The target is an antibiotic biosynthesis monooxygenase from Lentihominibacter.

Target sequence (residues unprefixed): MTALTMLVTYKAKPGMRQTYVQQLRSSGILKKIREENGCLSYDFYFSEEDENTLLLVEQWQDADCQKIHLEQPHMKEAMAVKEQYIDQTSVVKASTL

Starting antibody Fv (heavy chain H:, light chain L:, each numbered sequentially): VH: EVQLVESGGGLVQPGGSLRLSCAASGFTLSNDTVHWVRQAPGKGLEWVGWIKLIRRYTNYADSVKGRFTISADTSKNTAYLQMNSLRAEDTAVYYCARNRNPGEEKPGSGLYFAYWGQGTLVTVSS VL: DIQMTQSPSSLSASVGDRVTITCRASQDVKKYVAWYQQKPGKAPKLLIYSASNLESGVPSRFSGSGSGTDFTLTISSLQPEDFATYYCQQVFYSPLTFGQGTKVEIK

In silico complex, binder last:
Amino acid sequence: MTALTMLVTYKAKPGMRQTYVQQLRSSGILKKIREENGCLSYDFYFSEEDENTLLLVEQWQDADCQKIHLEQPHMKEAMAVKEQYIDQTSVVKASTL
Amino acid sequence: EVQLVESGGGLVQPGGSLRLSCAASGFTLSNDTVHWVRQAPGKGLEWVGWIKLIRRYTNYADSVKGRFTISADTSKNTAYLQMNSLRAEDTAVYYCARNRNPGEEKPGSGLYFAYWGQGTLVTVSS
Amino acid sequence: DIQMTQSPSSLSASVGDRVTITCRASQDVKKYVAWYQQKPGKAPKLLIYSASNLESGVPSRFSGSGSGTDFTLTISSLQPEDFATYYCQQVFYSPLTFGQGTKVEIK
Repeated sequence: MTALTMLVTYKAKPGMRQTYVQQLRSSGILKKIREENGCLSYDFYFSEEDENTLLLVEQWQDADCQKIHLEQPHMKEAMAVKEQYIDQTSVVKASTL
Repeated sequence: EVQLVESGGGLVQPGGSLRLSCAASGFTLSNDTVHWVRQAPGKGLEWVGWIKLIRRYTNYADSVKGRFTISADTSKNTAYLQMNSLRAEDTAVYYCARNRNPGEEKPGSGLYFAYWGQGTLVTVSS
Repeated sequence: DIQMTQSPSSLSASVGDRVTITCRASQDVKKYVAWYQQKPGKAPKLLIYSASNLESGVPSRFSGSGSGTDFTLTISSLQPEDFATYYCQQVFYSPLTFGQGTKVEIK
């Protein structure tokens, strides 16, 4: 398997999940992430059942692309935004069949 | 066999527009990244931009940003380079190129241009 | 944008010579560098990926090395079909950038 899918579940601070995503978008960070080499998708989904939960689905050309992603300068800014709005993070690596 | 074939090159005046095509065969454009790379006569290679087809994310070199648009029609298995406000320095052979798809090679090989077309010449001259 | 600077711009060599081409990145690009060969009138051909991995079907006389900012392509014993222009490319940062090329000519 060469493609990598990451499922990232965030528990946002009360009332903040939409603000978190909008700040990534309005600051240009989301655009920079999507412009990374090997970033095939980077999409947010809101949980229907839990108003403070959101899912990020990332798809990368391969595992090296995800390592490159974490080393990009704009990711320092992204992590700062995350700390401001997100209380918990869990990550699951998925395989493509 | 995997093939990419560029077409649509020709002579155009400065300020004009031209649309290039990159027709794929031997594979289906659906999860691929298509790059455009140009080479001015007697000069080196310059990356122009890409389209990543899962979400149609695009990026461009600064020299063409705002003037060029990359798109694709997956029903025709074809990517496009729309070039507007052409300048003399846009004169080049234009190649399309493709990353190696997941599952074709070892991890880490998917960032590099394993497949290239033969190019189409664009001449911008008055 | 990351500049990739190749040295030399051109060189003359004889069949059987060992040829070394270098590429310097303006910033750390880790190992994420490719080398391409281009003959006149033809599209580039991938030789080396991730600094040192040989592409399938490429002769073993080609090798690559380096990481960070300094990279080398070596041809251990030059053959007649190796007279071409060689390009390095970094793929760590967007936009992707190529070196200016190194032309290898017959002496």

All structures and effects on binding described here are computed, and none has been tested by experiment.

## Variant 1

Q: What does H:T33->I + H:G110->N do in CDR-H1 and CDR-H3?

A: It is predicted to be harmful. Both original residues only graze the target, whereas H:I33 packs against L40 and H:N110 hydrogen-bonds to D62. However, L:Y32 leaves D64 and L:V91 loses its backbone bond to N37, so the local gains may come at the light chain's expense. The starting design remains the parent sequence.

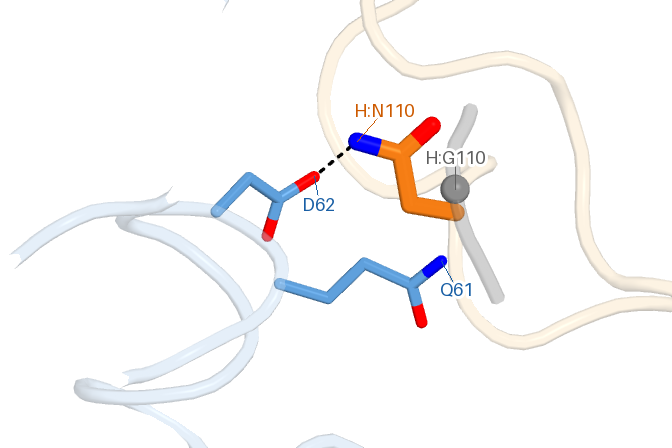
H:G110->N beside target Q61 and D62, with the old side chain gray, the new one orange and target residues blue. Here and below, any dashes link polar atoms that lie close in one sampled model; the text follows the consensus of the predictions, so the two can differ.

## Variant 2

Q: How does H:R55->Y + H:N99->R fare in CDR-H2 and CDR-H3?

A: This variant is expected to be a weaker binder. H:R55 forms a salt bridge with D43 on a target strand. Tyrosine hydrogen-bonds to D43 and the Y42 backbone, and H:R99 gains a bond to N37, but these may not compensate for the lost charge pairing.

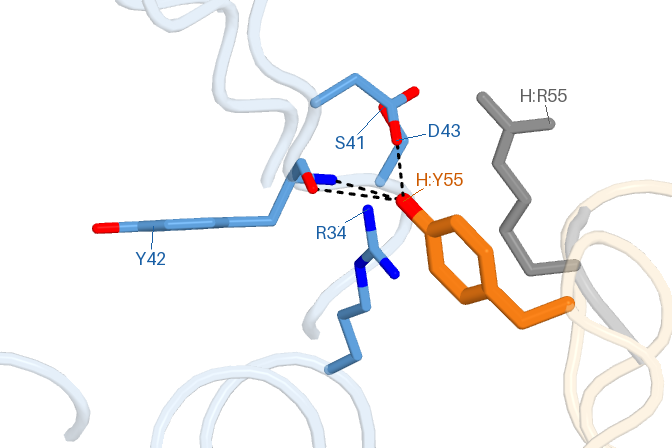
H:R55->Y near target R34, S41, Y42 and D43, with the old binder laid onto the new pose.

## Variant 3

Q: What follows from H:N59->Q + H:L111->I, in CDR-H2 and CDR-H3?

A: The pair is predicted to be harmless but no improvement, so the parent sequence stays. Glutamine rests against E35 as asparagine did. H:I111 gives up leucine's contact with C65 but keeps N37 and adds a backbone bond to it, apparently an even trade.

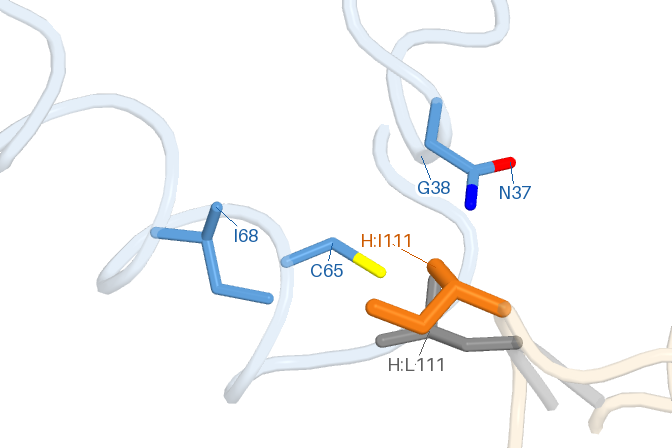
H:L111->I among target N37, G38, C65 and I68.

## Variant 4

Q: How does CDR-H3 respond to H:G103->L + H:L111->W?

A: The variant scores far below the parent sequence. H:L103 reaches M1, and H:W111 extends the contact with N37 and C65 to D64 and I68. These added contacts do not explain the drop, though bulk beside acidic D64 or the loss of a flexible glycine could be costly.

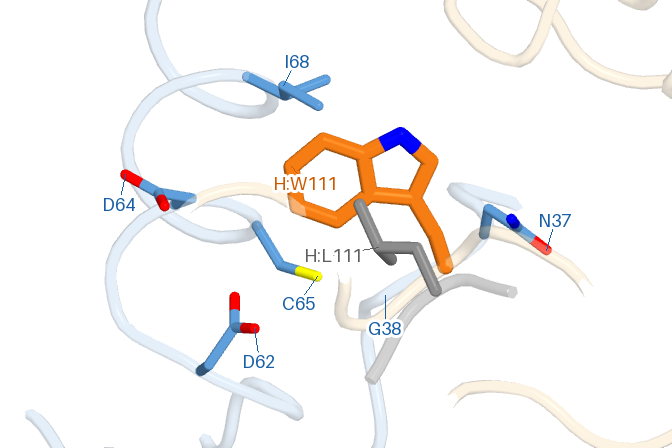
H:L111->W with target N37, D64, C65 and I68 nearby.

## Variant 5

Q: What comes of H:Y57->W + L:F92->Y in CDR-H2 and CDR-L3?

A: It is expected to be a stronger binder and becomes the parent sequence. H:W57 gives up tyrosine's hydrogen bonds to R34 and Y42 but lays a broader ring against R34, S41 and Y42. L:Y92 keeps phenylalanine's packing on I68 and backbone bond to Q72, while its hydroxyl can now bond to helical E71. Either replacement could supply the gain.

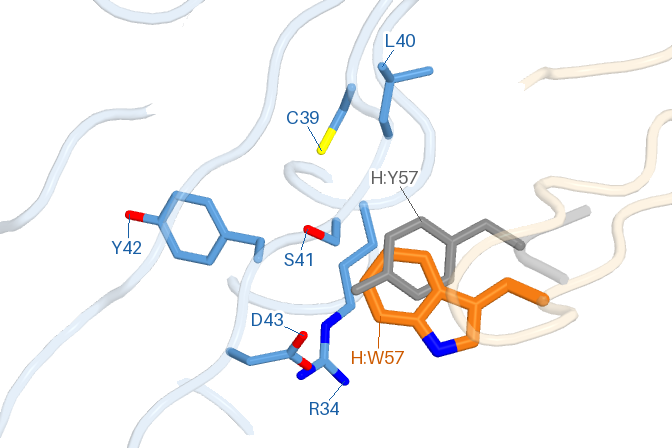
H:Y57->W against target R34, S41 and Y42.

## Variant 6

Q: What happens with H:T33->Y + H:R55->P, in CDR-H1 and CDR-H2?

A: The pair is predicted to be very harmful. The complex cannot be modeled reliably, so the new contacts are unknown. Proline cannot make the D43 salt bridge and may distort its loop, while tyrosine may be too large beside C39 and L40.

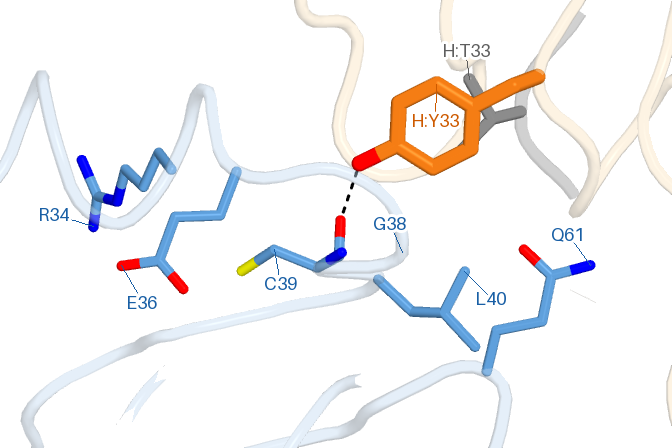
H:T33->Y in the vicinity of target C39, L40 and Q61.

## Variant 7

Q: What is the effect of H:E104->V + H:S109->R in CDR-H3?

A: It scores about level with the parent sequence, which is retained. Glutamate only brushes M1, and valine finds no lasting partner. H:R109 bonds to D62 through its backbone and forms no salt bridge, suggesting that these side chains matter little here.

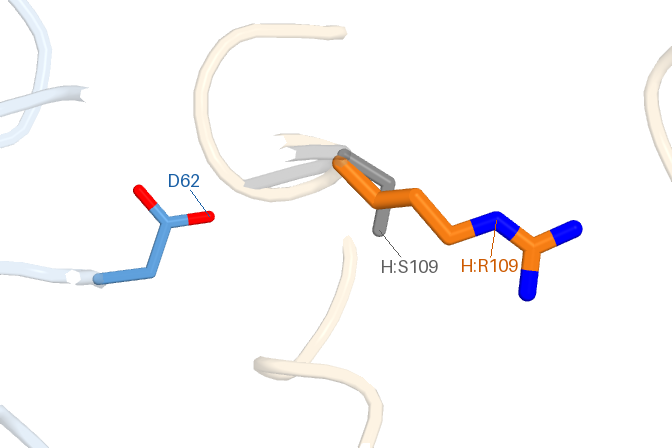
H:S109->R next to target D62.

## Variant 8

Q: Where does H:P102->V + L:S94->E, in CDR-H3 and CDR-L3, leave the design?

A: It is expected to hurt. Valine packs against D62 instead of Q61 and lacks proline's rigidity. L:S94 hydrogen-bonds to the E35 backbone, whereas glutamate loses that bond and lies against E35 and E36, plausibly an unfavorable gathering of negative charges.

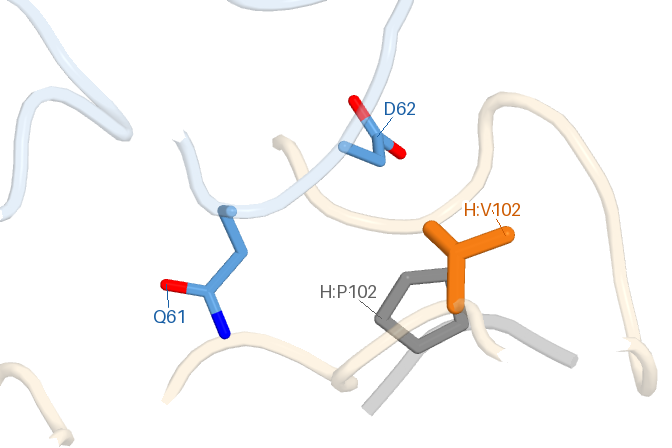
H:P102->V beside target Q61 and D62.

## Variant 9

Q: How does H:N59->S + H:G110->V compare, in CDR-H2 and CDR-H3?

A: Little change is predicted, and the parent sequence stands. The shorter serine nearly loses touch with E35, while valine trades glycine's backbone bond to D62 for packing on Q61 and D62. Together with variant 3, this suggests that H:59 is tolerant.

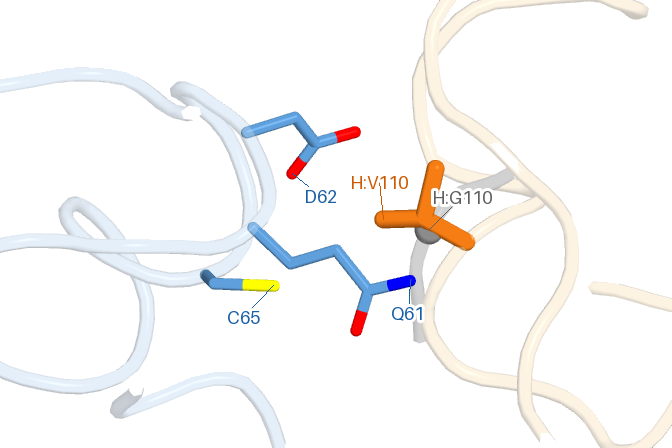
H:G110->V near target Q61, D62 and C65.

## Variant 10

Q: What does H:R98->P + L:Y92->E bring to CDR-H3 and CDR-L3?

A: A much weaker binder is expected. L:E92 keeps the backbone bond to Q72 but loses the I68 packing and puts a negative charge near E71, tyrosine's former partner. H:98 has no persistent target contact either way, although proline could disturb the base of its loop.

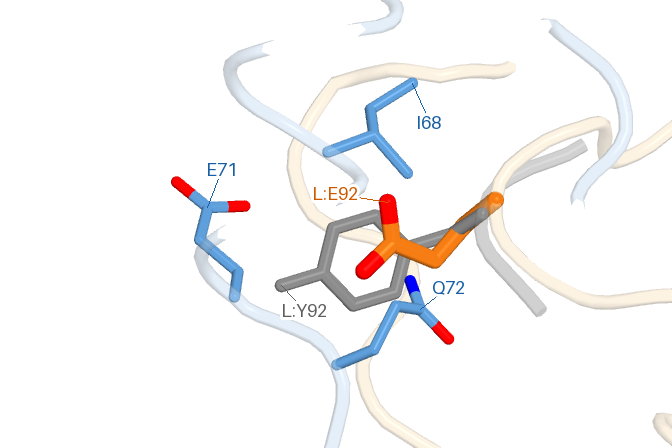
L:Y92->E facing target I68, E71 and Q72.

## Variant 11

Q: And H:R98->Q + L:Y92->N, at the same positions?

A: This variant scores below the parent sequence. H:Q98 also stays clear of the target. Neutral L:N92 adds a hydrogen bond to Q72 but loses I68 and E71, suggesting that the ring is missed even without a charge clash.

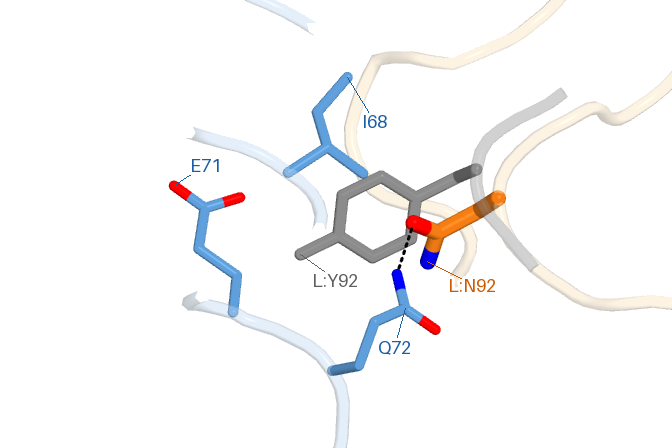
L:Y92->N facing target I68, E71 and Q72.

## Variant 12

Q: What results from H:T33->I + L:L96->T in CDR-H1 and CDR-L3?

A: The pair is predicted to be helpful and becomes the parent sequence. Isoleucine gives L40 a hydrophobic partner where threonine hardly reached. The smaller L:T96 draws back from N37, perhaps letting that target loop settle, since the backbones of L:V91 and L:Y93 now bond to N37. H:R55 also gains a bond to Y45. H:I33 appeared in the lower-scoring variant 1 too, so its own contribution is uncertain.

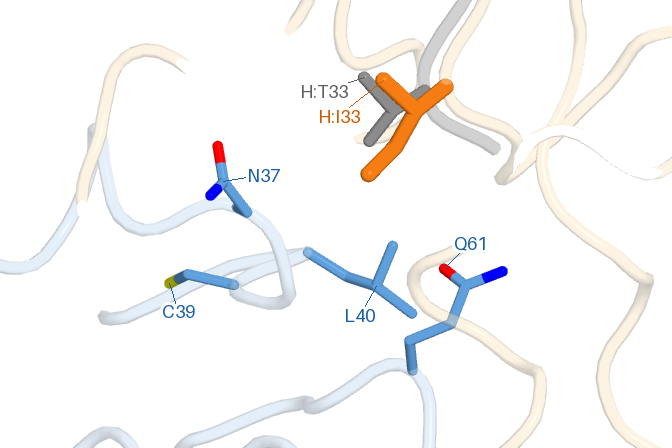
H:T33->I with target N37, C39, L40 and Q61.

## Variant 13

Q: How does H:K52->W + H:G108->V fare in CDR-H2 and CDR-H3?

A: It is expected to hurt greatly, and no dependable model of the complex emerges. H:K52 hydrogen-bonds to the backbones of R34, E36 and C39 where a target helix ends. Tryptophan cannot mimic that compact charged donor, which is the likelier cause, although valine could also restrict a loop that skims D62 and D64.

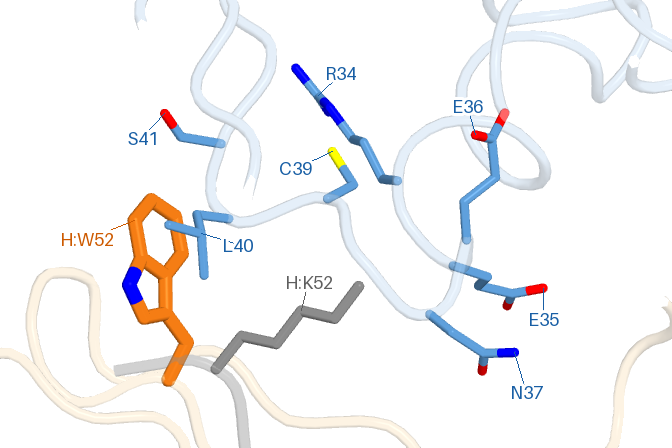
H:K52->W near target R34, E36 and C39, with the variant laid onto the earlier design's pose.

## Variant 14

Q: What does H:R100->Q + L:Y32->L do in CDR-H3 and CDR-L1?

A: It is predicted to be harmful. H:Q100 loses arginine's backbone bond to Q61, and leucine reaches I68 but not D64, where tyrosine covered both. L:Y92 also loses its bond to E71, so the neighboring tyrosines may work together on this helix.

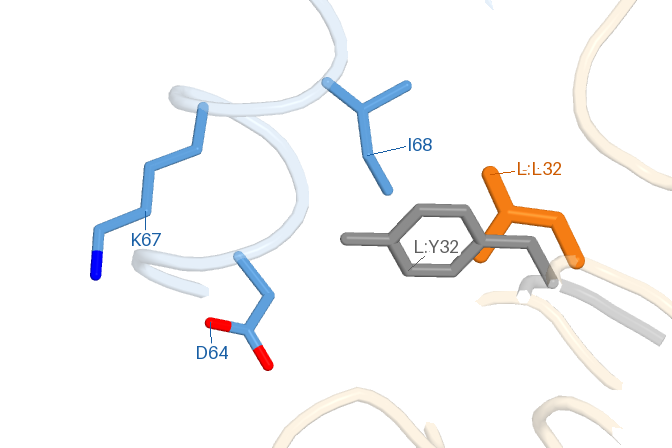
L:Y32->L beside target D64, K67 and I68.

## Variant 15

Q: How does CDR-L3 take L:V91->I + L:Y93->S?

A: The result scores below the parent sequence. Both backbone bonds to N37 survive, and isoleucine adds packing there. Serine, however, cannot reach P73 as tyrosine does, and losing that ring-on-proline contact may be the cost.

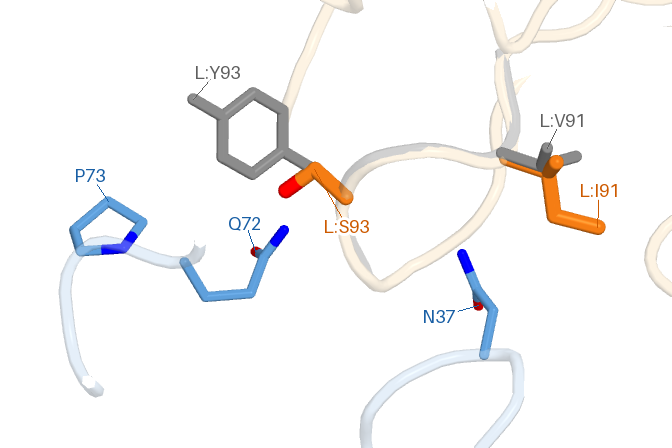
L:V91->I + L:Y93->S with target N37, Q72 and P73.

## Variant 16

Q: What about L:Y92->D + L:S94->T, also in CDR-L3?

A: This variant is expected to be a far weaker binder. Threonine preserves serine's bond to the E35 backbone, which points suspicion at L:D92. It bonds to Q72 but abandons I68 and E71, and as with glutamate, its charge probably suits this acidic helix poorly.

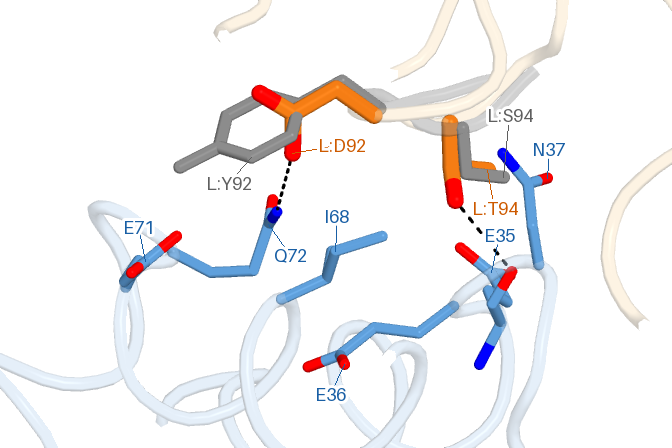
L:Y92->D + L:S94->T near target E35, I68, E71 and Q72.

## Variant 17

Q: What is the effect of H:W50->N + H:E105->I in CDR-H2 and CDR-H3?

A: The pair is expected to hurt. Tryptophan lies against E35, while asparagine makes no stable contact. H:I105 packs on M1, which glutamate only grazed, but a contact at the chain's end probably cannot make up for the lost ring.

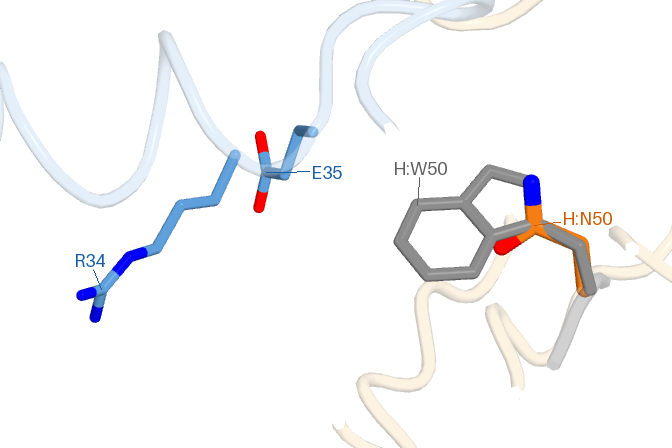
H:W50->N beside target R34 and E35.

## The resulting design

The best design is variant 12, which carries H:T33->I + H:Y57->W + L:F92->Y + L:L96->T and is predicted to bind far better than the start.

Final sequence: VH: EVQLVESGGGLVQPGGSLRLSCAASGFTLSNDIVHWVRQAPGKGLEWVGWIKLIRRWTNYADSVKGRFTISADTSKNTAYLQMNSLRAEDTAVYYCARNRNPGEEKPGSGLYFAYWGQGTLVTVSS VL: DIQMTQSPSSLSASVGDRVTITCRASQDVKKYVAWYQQKPGKAPKLLIYSASNLESGVPSRFSGSGSGTDFTLTISSLQPEDFATYYCQQVYYSPTTFGQGTKVEIK

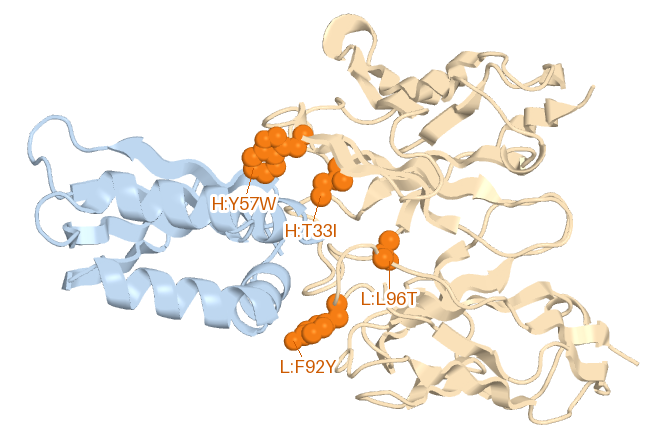
The final complex, with the target pale blue, the binder pale orange and side chains that differ from the start as orange spheres.

## What this target wants

Replacements were made in pairs, so preferences at single positions are inferences. Along target R34 to Y45, the predictions favor lysine at H:52 for backbone hydrogen bonds, arginine at H:55 for D43, and broad rings at H:50 and H:57. Hydrophobic H:I33 and H:I54 cover L40. Around N37 they favor backbone bonds from CDR-L3, with a small residue at L:96 and a hydroxyl at L:94 for the E35 backbone.

From D64 to P73, they favor tyrosines at L:32, L:92 and L:93, with L:92 both packing on I68 and bonding to E71. H:59, H:104 and H:109 appear more forgiving.

The predictions disfavor acidic residues at L:92 and L:94, giving up the positive charges at H:52 and H:55, and shrinking the interface rings. Tryptophan at H:111 and new prolines at H:55 or H:98 are also suspect.